Biochemist: How does a small protein grip a surface that mixes exposed aromatic rings, greasy patches and charged side chains? That is the problem posed by this AsnC family transcriptional regulator from Bacillota.

The target sequence: MSCYFEIETKPDNLSQVTDILYKNDTVTQIYRVTGRDKLHVHAVASSSDEMELFLHNVIDTLPGIVSCSCNTILSRIKDIKGLRL

The starting minibinder: SSARARRIADDATAFVMIGRSILKDLGGSDDRELSFSNGVTADSKQDLLDWMIDQWEQIQDYLDAGDEDAARAILAETDQVLQELAAMA

The two are predicted to dock like this:
């Protein structure tokens, strides 16, 4: 099970949040947007229950979060080939 | 190995989705040329997204052929491009 997050933090918390997520084994990708206190984060769990624990124990406890969106990545083939800007 | 292949496939899909999100917010015209330290270039934002989709497709093809090492190598190239893209103003 895979989820994509867009996380916006207070300026002072960006480094702390990045470090917490970087050290977590469920997180596979982190990209920092320069000029904004925003991260794009990808997490992969073996089950929906494990993802739920990650959400409650890690994401919901991140310090200084301004906003967080979570999207389940369900498409594997057709939706990707057709993507436009 | 099945779990590893699935993780690589999921990372490739996330790469395209994250790349598209960053490109939508990137400044400049749609015809903005883009270049990266590893030699990747694109003539427009859409051209870079098309390149990302092509990398995704190659990863799926290698995974379908059972060549996880080749798939991971392409994924590593995409990761470098995405890190640099995210750093652009």
């Amino acid at each position: 099970m895979s989820c994509y997050f867009e996380i916006e933090t207070k300026p002072d918390n960006l480094s702390q949040v990045t470090d917490i997520l970087y050290k977590n084994d469920t997180v596979t990708q982190i990209y920092r947007v320069t000029g904004r206190d925003k991260l794009h984060v990808h997490a992969v769990a073996s089950s929906s229950d494990e993802m739920e624990l990650f959400l409650h124990n890690v994401i919901d406890t991140l310090p200084g979060i301004v906003s967080c969106s979570c999207n389940t990545i369900l498409s594997r083939i057709k939706d990707i080939k057709g993507l436009r800007l | 190995s099945s779990a590893r292949a699935r993780r690589i496939a999921d990372d490739a899909t996330a790469f395209v989705m994250i790349g598209r999100s960053i490109l939508k917010d990137l400044g400049g015209s749609d015809d903005r040329e883009l270049s990266f330290s590893n030699g990747v270039t694109a003539d427009s934002k859409q051209d870079l997204l098309d390149w990302m989709i092509d990398q995704w497709e190659q990863i799926q093809d290698y995974l379908d052929a059972g060549d996880e090492d080749a798939a991971r190598a392409i994924l590593a190239e995409t990761d470098q491009v995405l890190q640099e893209l995210a750093a652009m103003a």

Structural biologist: It has to cover the nonpolar parts while giving the polar groups partners. Every structure and binding effect here is computed, not measured.

Biochemist: In the binder's first helix, Ala14 rests on target His42, Arg20 on Leu83 while hydrogen-bonding to the Arg84 backbone, and Leu23 on Leu85. In which direction do A14V, R20Y and L23F together push binding?

Structural biologist: Sharply downward, by prediction, with no reliable pose. Crowding or a lost hydrogen bond could be responsible, but the mutations can't be separated.

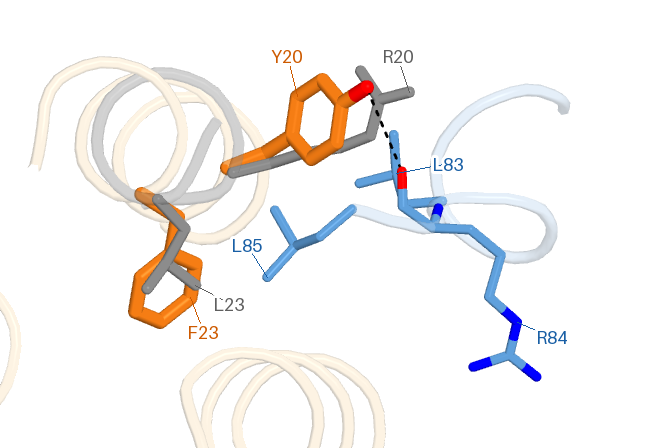
R20Y and L23F near target Leu83, Arg84 and Leu85, with old side chains gray, new ones orange and target residues blue. The close-ups each come from a single predicted structure, whose polar contacts are dashed; the description keeps to bonds found in a majority of the models.

Biochemist: Asp79, in the binder's third helix, hydrogen-bonds to target Tyr31. Is the D79E variant stronger or weaker?

Structural biologist: Weaker, as modelled, and its placement is uncertain. The extra methylene may carry the carboxylate past its partner.

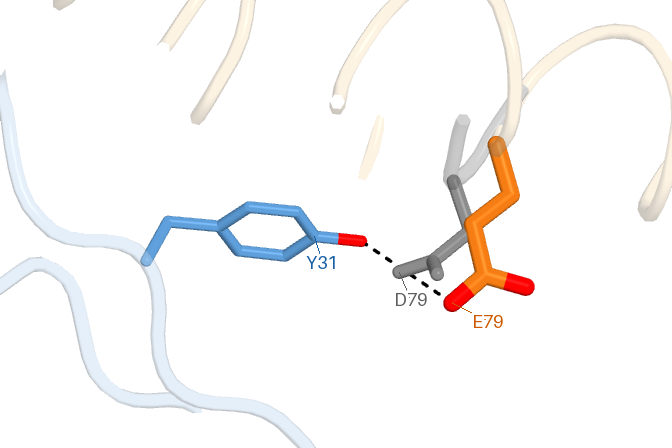
D79E beside target Tyr31.

Biochemist: The binder's second helix lays Trp56 against target Ile77, Ile80 and Lys81. What happens to binding with W56Y?

Structural biologist: It is predicted to stay put. Tyrosine keeps only Ile80, and binder Glu57 loses its salt bridge to Lys81, but binder Val16 now touches Ile77, perhaps compensating. The parent sequence keeps tryptophan.

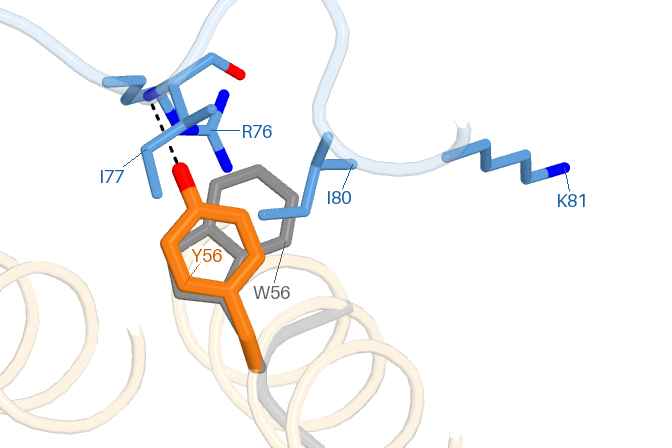
W56Y with target Ile77, Ile80 and Lys81.

Biochemist: Binder Asp10 touches target Ser2, Asp11 hydrogen-bonds to Thr28, His42 and Gln29, and Leu82 leans on Tyr31. Which way do D10E, D11T and L82I push binding?

Structural biologist: Steeply downward in the model, which finds no convincing arrangement. I suspect threonine can't reproduce Asp11's hydrogen bonds, though that mutation isn't isolated.

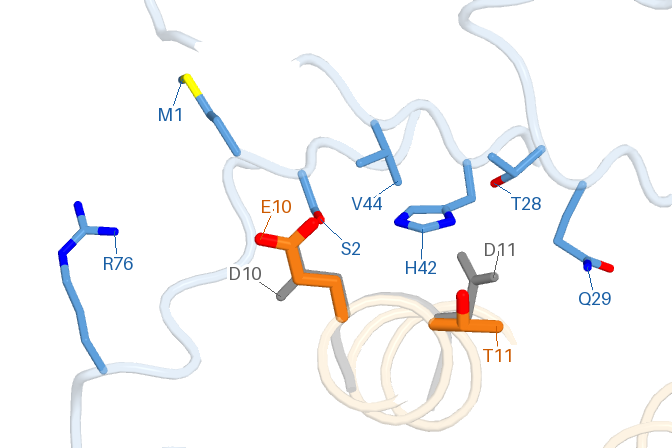
D10E and D11T near target Ser2, Thr28, Gln29 and His42.

Biochemist: Take A14Y alone, where the binder's methyl group meets target His42. Stronger or weaker?

Structural biologist: Much weaker, computationally, with no trustworthy pose. The helix probably lies too close to the target's strands here for a ring. Limited room would fit the earlier valine variant too.

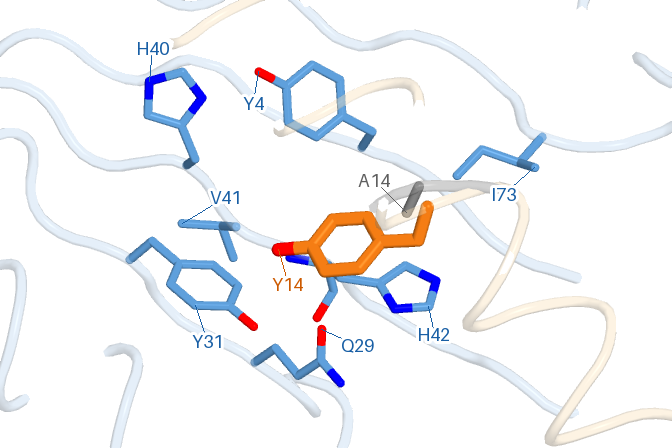
A14Y among target Tyr4, Tyr31, His40 and His42.

Biochemist: Binder Ile22 sits against target His40. What happens with I22Y?

Structural biologist: Predicted binding falls a long way, and the docking becomes uncertain. A long, rigid phenol may not fit where the compact isoleucine does.

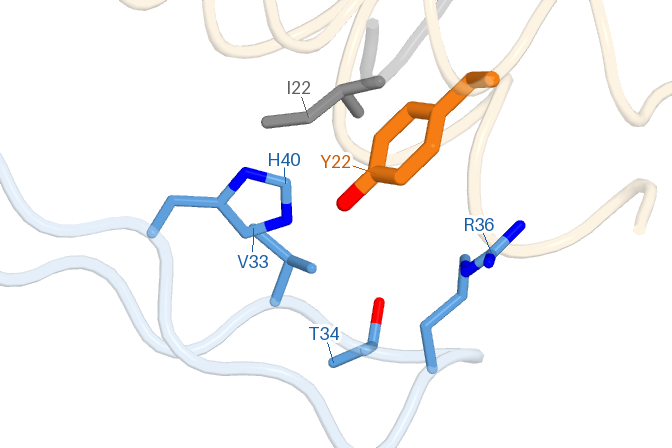
I22Y near target Val33, Arg36 and His40.

Biochemist: Binder Ile18 nestles among target Tyr4, Tyr31 and His40, while Leu23 touches Leu85 and Lys24 grazes it. Where do I18E, L23F and K24E send binding?

Structural biologist: Far downward, by prediction, without a dependable pose. Burying a carboxylate among those rings is plausibly costly, but the other mutations may contribute.

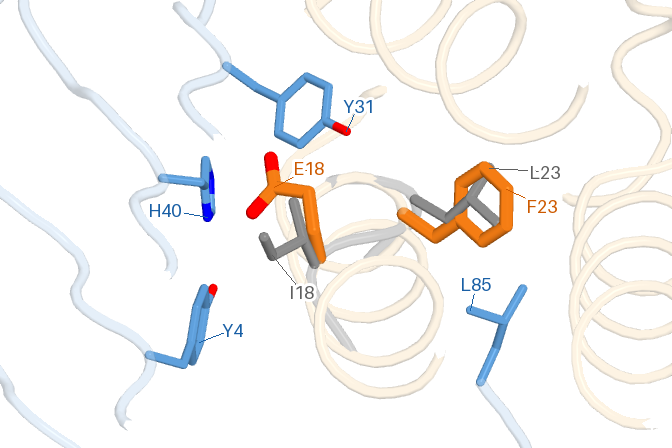
I18E and L23F laid onto the earlier design's pose, with target Tyr4, Tyr31, His40 and Leu85.

Biochemist: Now I18L, in that same aromatic cluster, with Q46E and A86G. Binder Gln46 touches target Arg84 and hydrogen-bonds to the Leu85 backbone, and Ala86 makes a backbone hydrogen bond with Thr34. Stronger or weaker?

Structural biologist: Far weaker in the calculation, with no settled complex. Leucine branches differently, glutamate lacks the amide hydrogen donor, and glycine loosens helices. Any of these could matter.

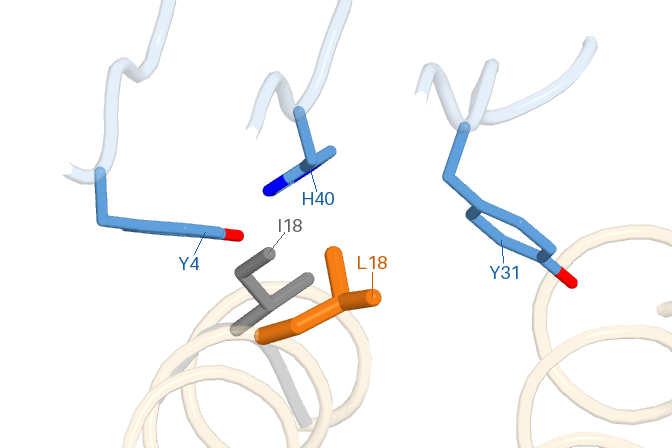
I18L among target Tyr4, Tyr31 and His40.

Biochemist: Binder Asp25 forms a salt bridge with target Arg36. What happens with D25E?

Structural biologist: Binding is expected to rise, and this becomes the parent sequence. Glutamate keeps Arg36, adds a salt bridge to Lys38 and hydrogen-bonds to His40. That reach seemingly outweighs approaching the target's acidic Glu6 and losing binder Ala86's bond to Thr34.

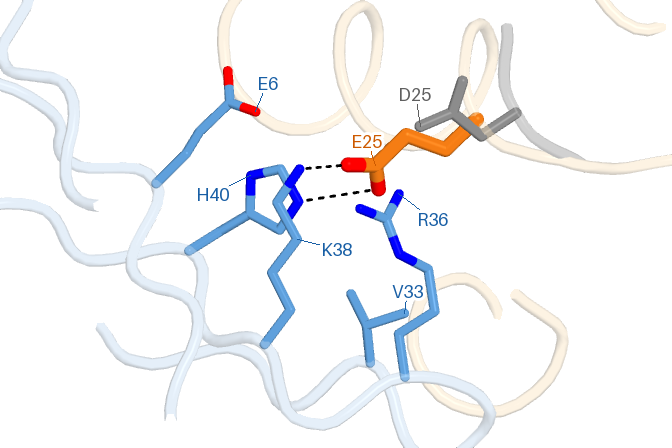
D25E with target Glu6, Arg36, Lys38 and His40.

Biochemist: Binder Leu82 lies against target Tyr31. In which direction does L82F alone push binding?

Structural biologist: Downward, the model says, so leucine stays. Phenylalanine still meets Tyr31, and binder Ile53 gains contact with Lys81, so the contacts don't explain the loss.

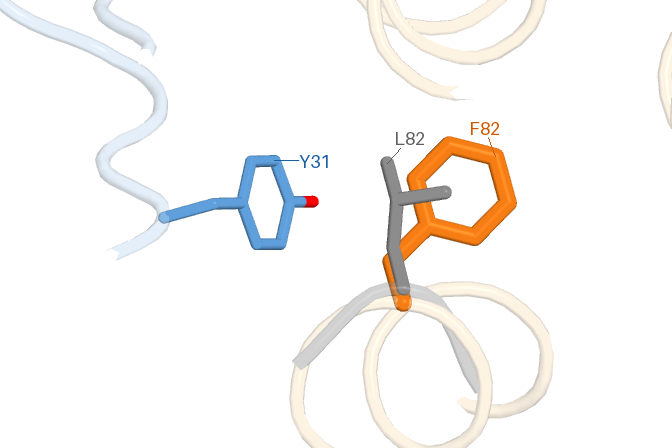
L82F beside target Tyr31.

Biochemist: Phe15, in the binder's first helix, presses on target Gln29 and Tyr31. Is F15M stronger or weaker?

Structural biologist: Much stronger, by prediction, and it joins the parent sequence. Yet methionine only brushes those residues. Perhaps a flexible chain lets its neighbors settle better than a rigid ring does; the contacts alone don't account for it.

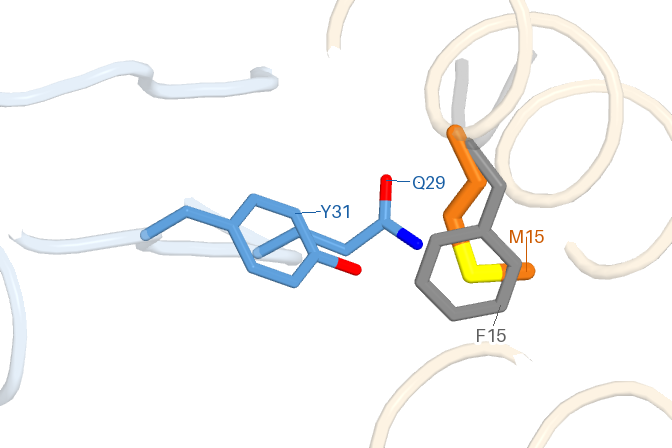
F15M beside target Gln29 and Tyr31.

Biochemist: Binder Ser21 hydrogen-bonds to target Glu6, Glu25 now pairs with Lys38 and makes a backbone hydrogen bond with Arg36, and Ile53 touches Ile80. What happens with S21Y, E25D and I53Y?

Structural biologist: Modelled binding drops heavily. Tyr21 trades the Glu6 bond for contact with target Tyr4. Asp25 bridges Arg36 and Lys38. Tyr53 hydrogen-bonds to the backbone of Ile80 and Leu83 and touches Lys81, which binder Trp56 and Glu57 stop resting against. The tyrosines may displace better interactions, but neither is tested alone.

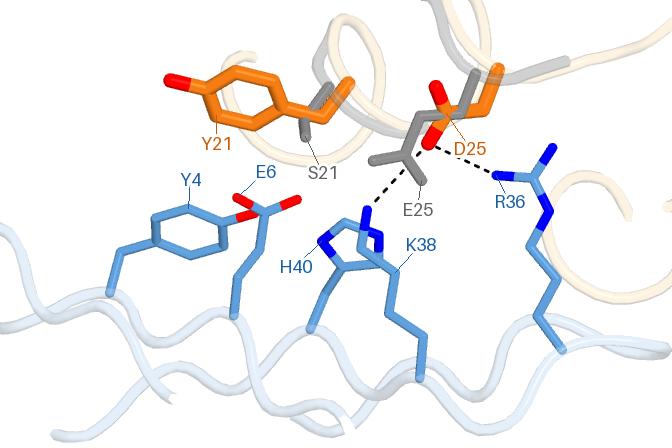
E25D and S21Y near target Tyr4, Glu6, Arg36 and Lys38.

Biochemist: Where do S21H, I53D and L82W push binding? Those binder positions currently meet target Glu6, Ile80 and Tyr31, respectively.

Structural biologist: Strongly downward, as computed, with no credible pose. A charge against Ile80 looks costly, as does added bulk at the other positions, though the blame can't be divided.

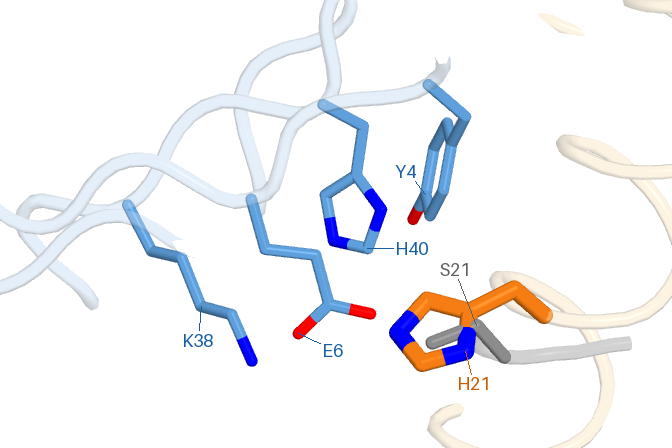
S21H near target Tyr4, Glu6, Lys38 and His40.

Biochemist: Binder Gln46 still touches target Arg84 and bonds to the Leu85 backbone. Is Q46D stronger or weaker?

Structural biologist: Neither; they are predicted to be about equal. Aspartate loses those interactions and only skims Leu85, suggesting they contribute little. The parent sequence keeps glutamine.

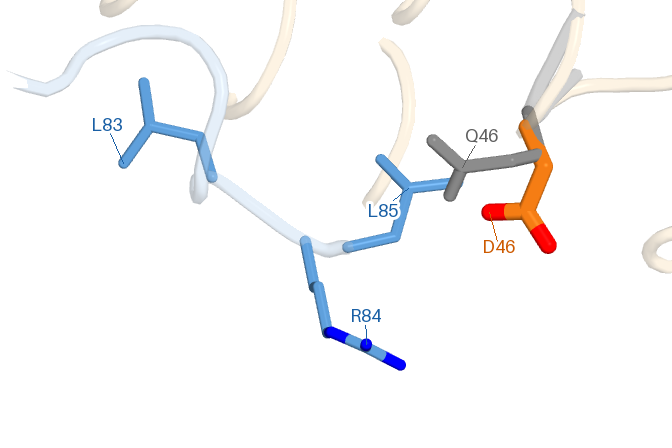
Q46D near target Leu83, Arg84 and Leu85.

Biochemist: Binder Asp10 now just grazes target Ser2, His42 and Val44. Glu25 pairs with Lys38 but lies near Glu6, and Thr41, on a binder strand, has no steady target contact. What happens with D10L, E25D and T41V?

Structural biologist: Predicted binding goes up, and all three enter the parent sequence. Leu10 settles against Ser2 and Val44, though binder Arg7 loses Val44. Asp25 bridges Arg36 and Lys38 without crowding Glu6, and Val41 stays off the interface. Added nonpolar contact and less repulsion are plausible reasons, but no mutation earns the credit alone.

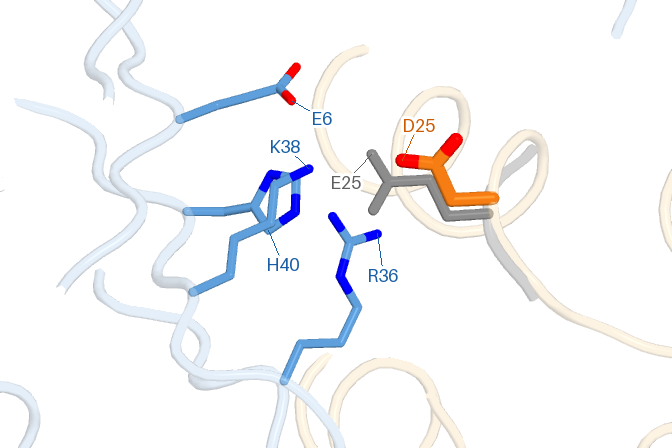
E25D with target Glu6, Arg36, Lys38 and His40.

Biochemist: Binder Leu82 and Gln83 both touch target Tyr31, Gln83 also hydrogen-bonds to the Ile30 backbone, and the terminal Ala89 brushes Val33 and Gly35. Which way do L82F, Q83L and A89L push binding?

Structural biologist: Far downward, by prediction, leaving the pose unresolved. L82F was already unfavorable alone, and leucine can't make Gln83's hydrogen bond, so both may contribute.

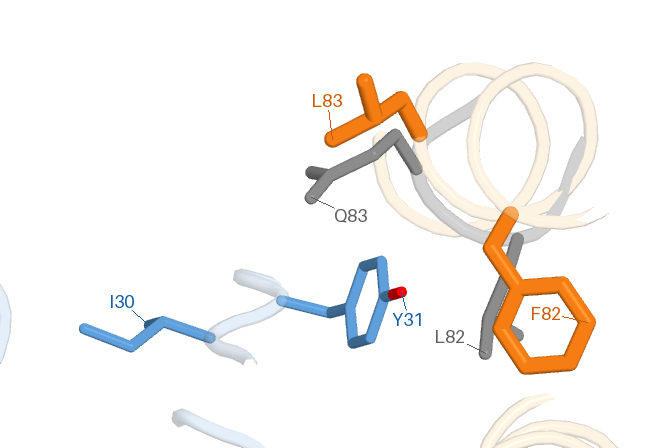
Q83L and L82F beside target Ile30 and Tyr31.

Biochemist: Which design comes out best overall?

Structural biologist: The one carrying D10L, F15M and T41V, with position 25 back at aspartate. Its interface is confidently modelled, and its predicted binding is far better than the starting design's.

Its sequence: SSARARRIALDATAMVMIGRSILKDLGGSDDRELSFSNGVVADSKQDLLDWMIDQWEQIQDYLDAGDEDAARAILAETDQVLQELAAMA

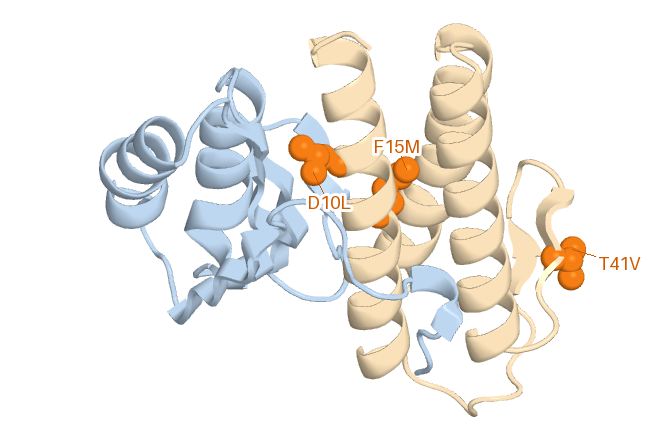
The final complex, with the target pale blue, the binder pale orange and side chains that differ from the start as orange spheres.

Biochemist: So what does this target want from a binder?

Structural biologist: The predictions favor a closely fitted first helix: small Ala14 against target His42, aliphatic Ile18 and Ile22 against the aromatic patch around His40, and methionine over phenylalanine at binder position 15. They favor an acid at position 25, where either length can reach target Arg36 and Lys38. The best model also has binder Leu10 on target Val44, Asp11 bonded to Thr28 and His42, and Ser21 bonded to Glu6, though none of these is tested singly.

Around target Tyr31, the predictions prefer the binder's short Asp79 and its Leu82, with Gln83 bonding to the backbone nearby. Nonpolar binder residues, including Leu23, Leu49, Ile53 and Trp56, cover the target's stretch from Ile80 to Leu85, and there is some latitude at binder positions 46 and 56. The clearest things to avoid are aromatic rings at binder positions 14, 15, 22 and 82 and a longer acid at 79. On evidence from combined mutations only, I would also avoid charges at 18 and 53 and bulk at 21.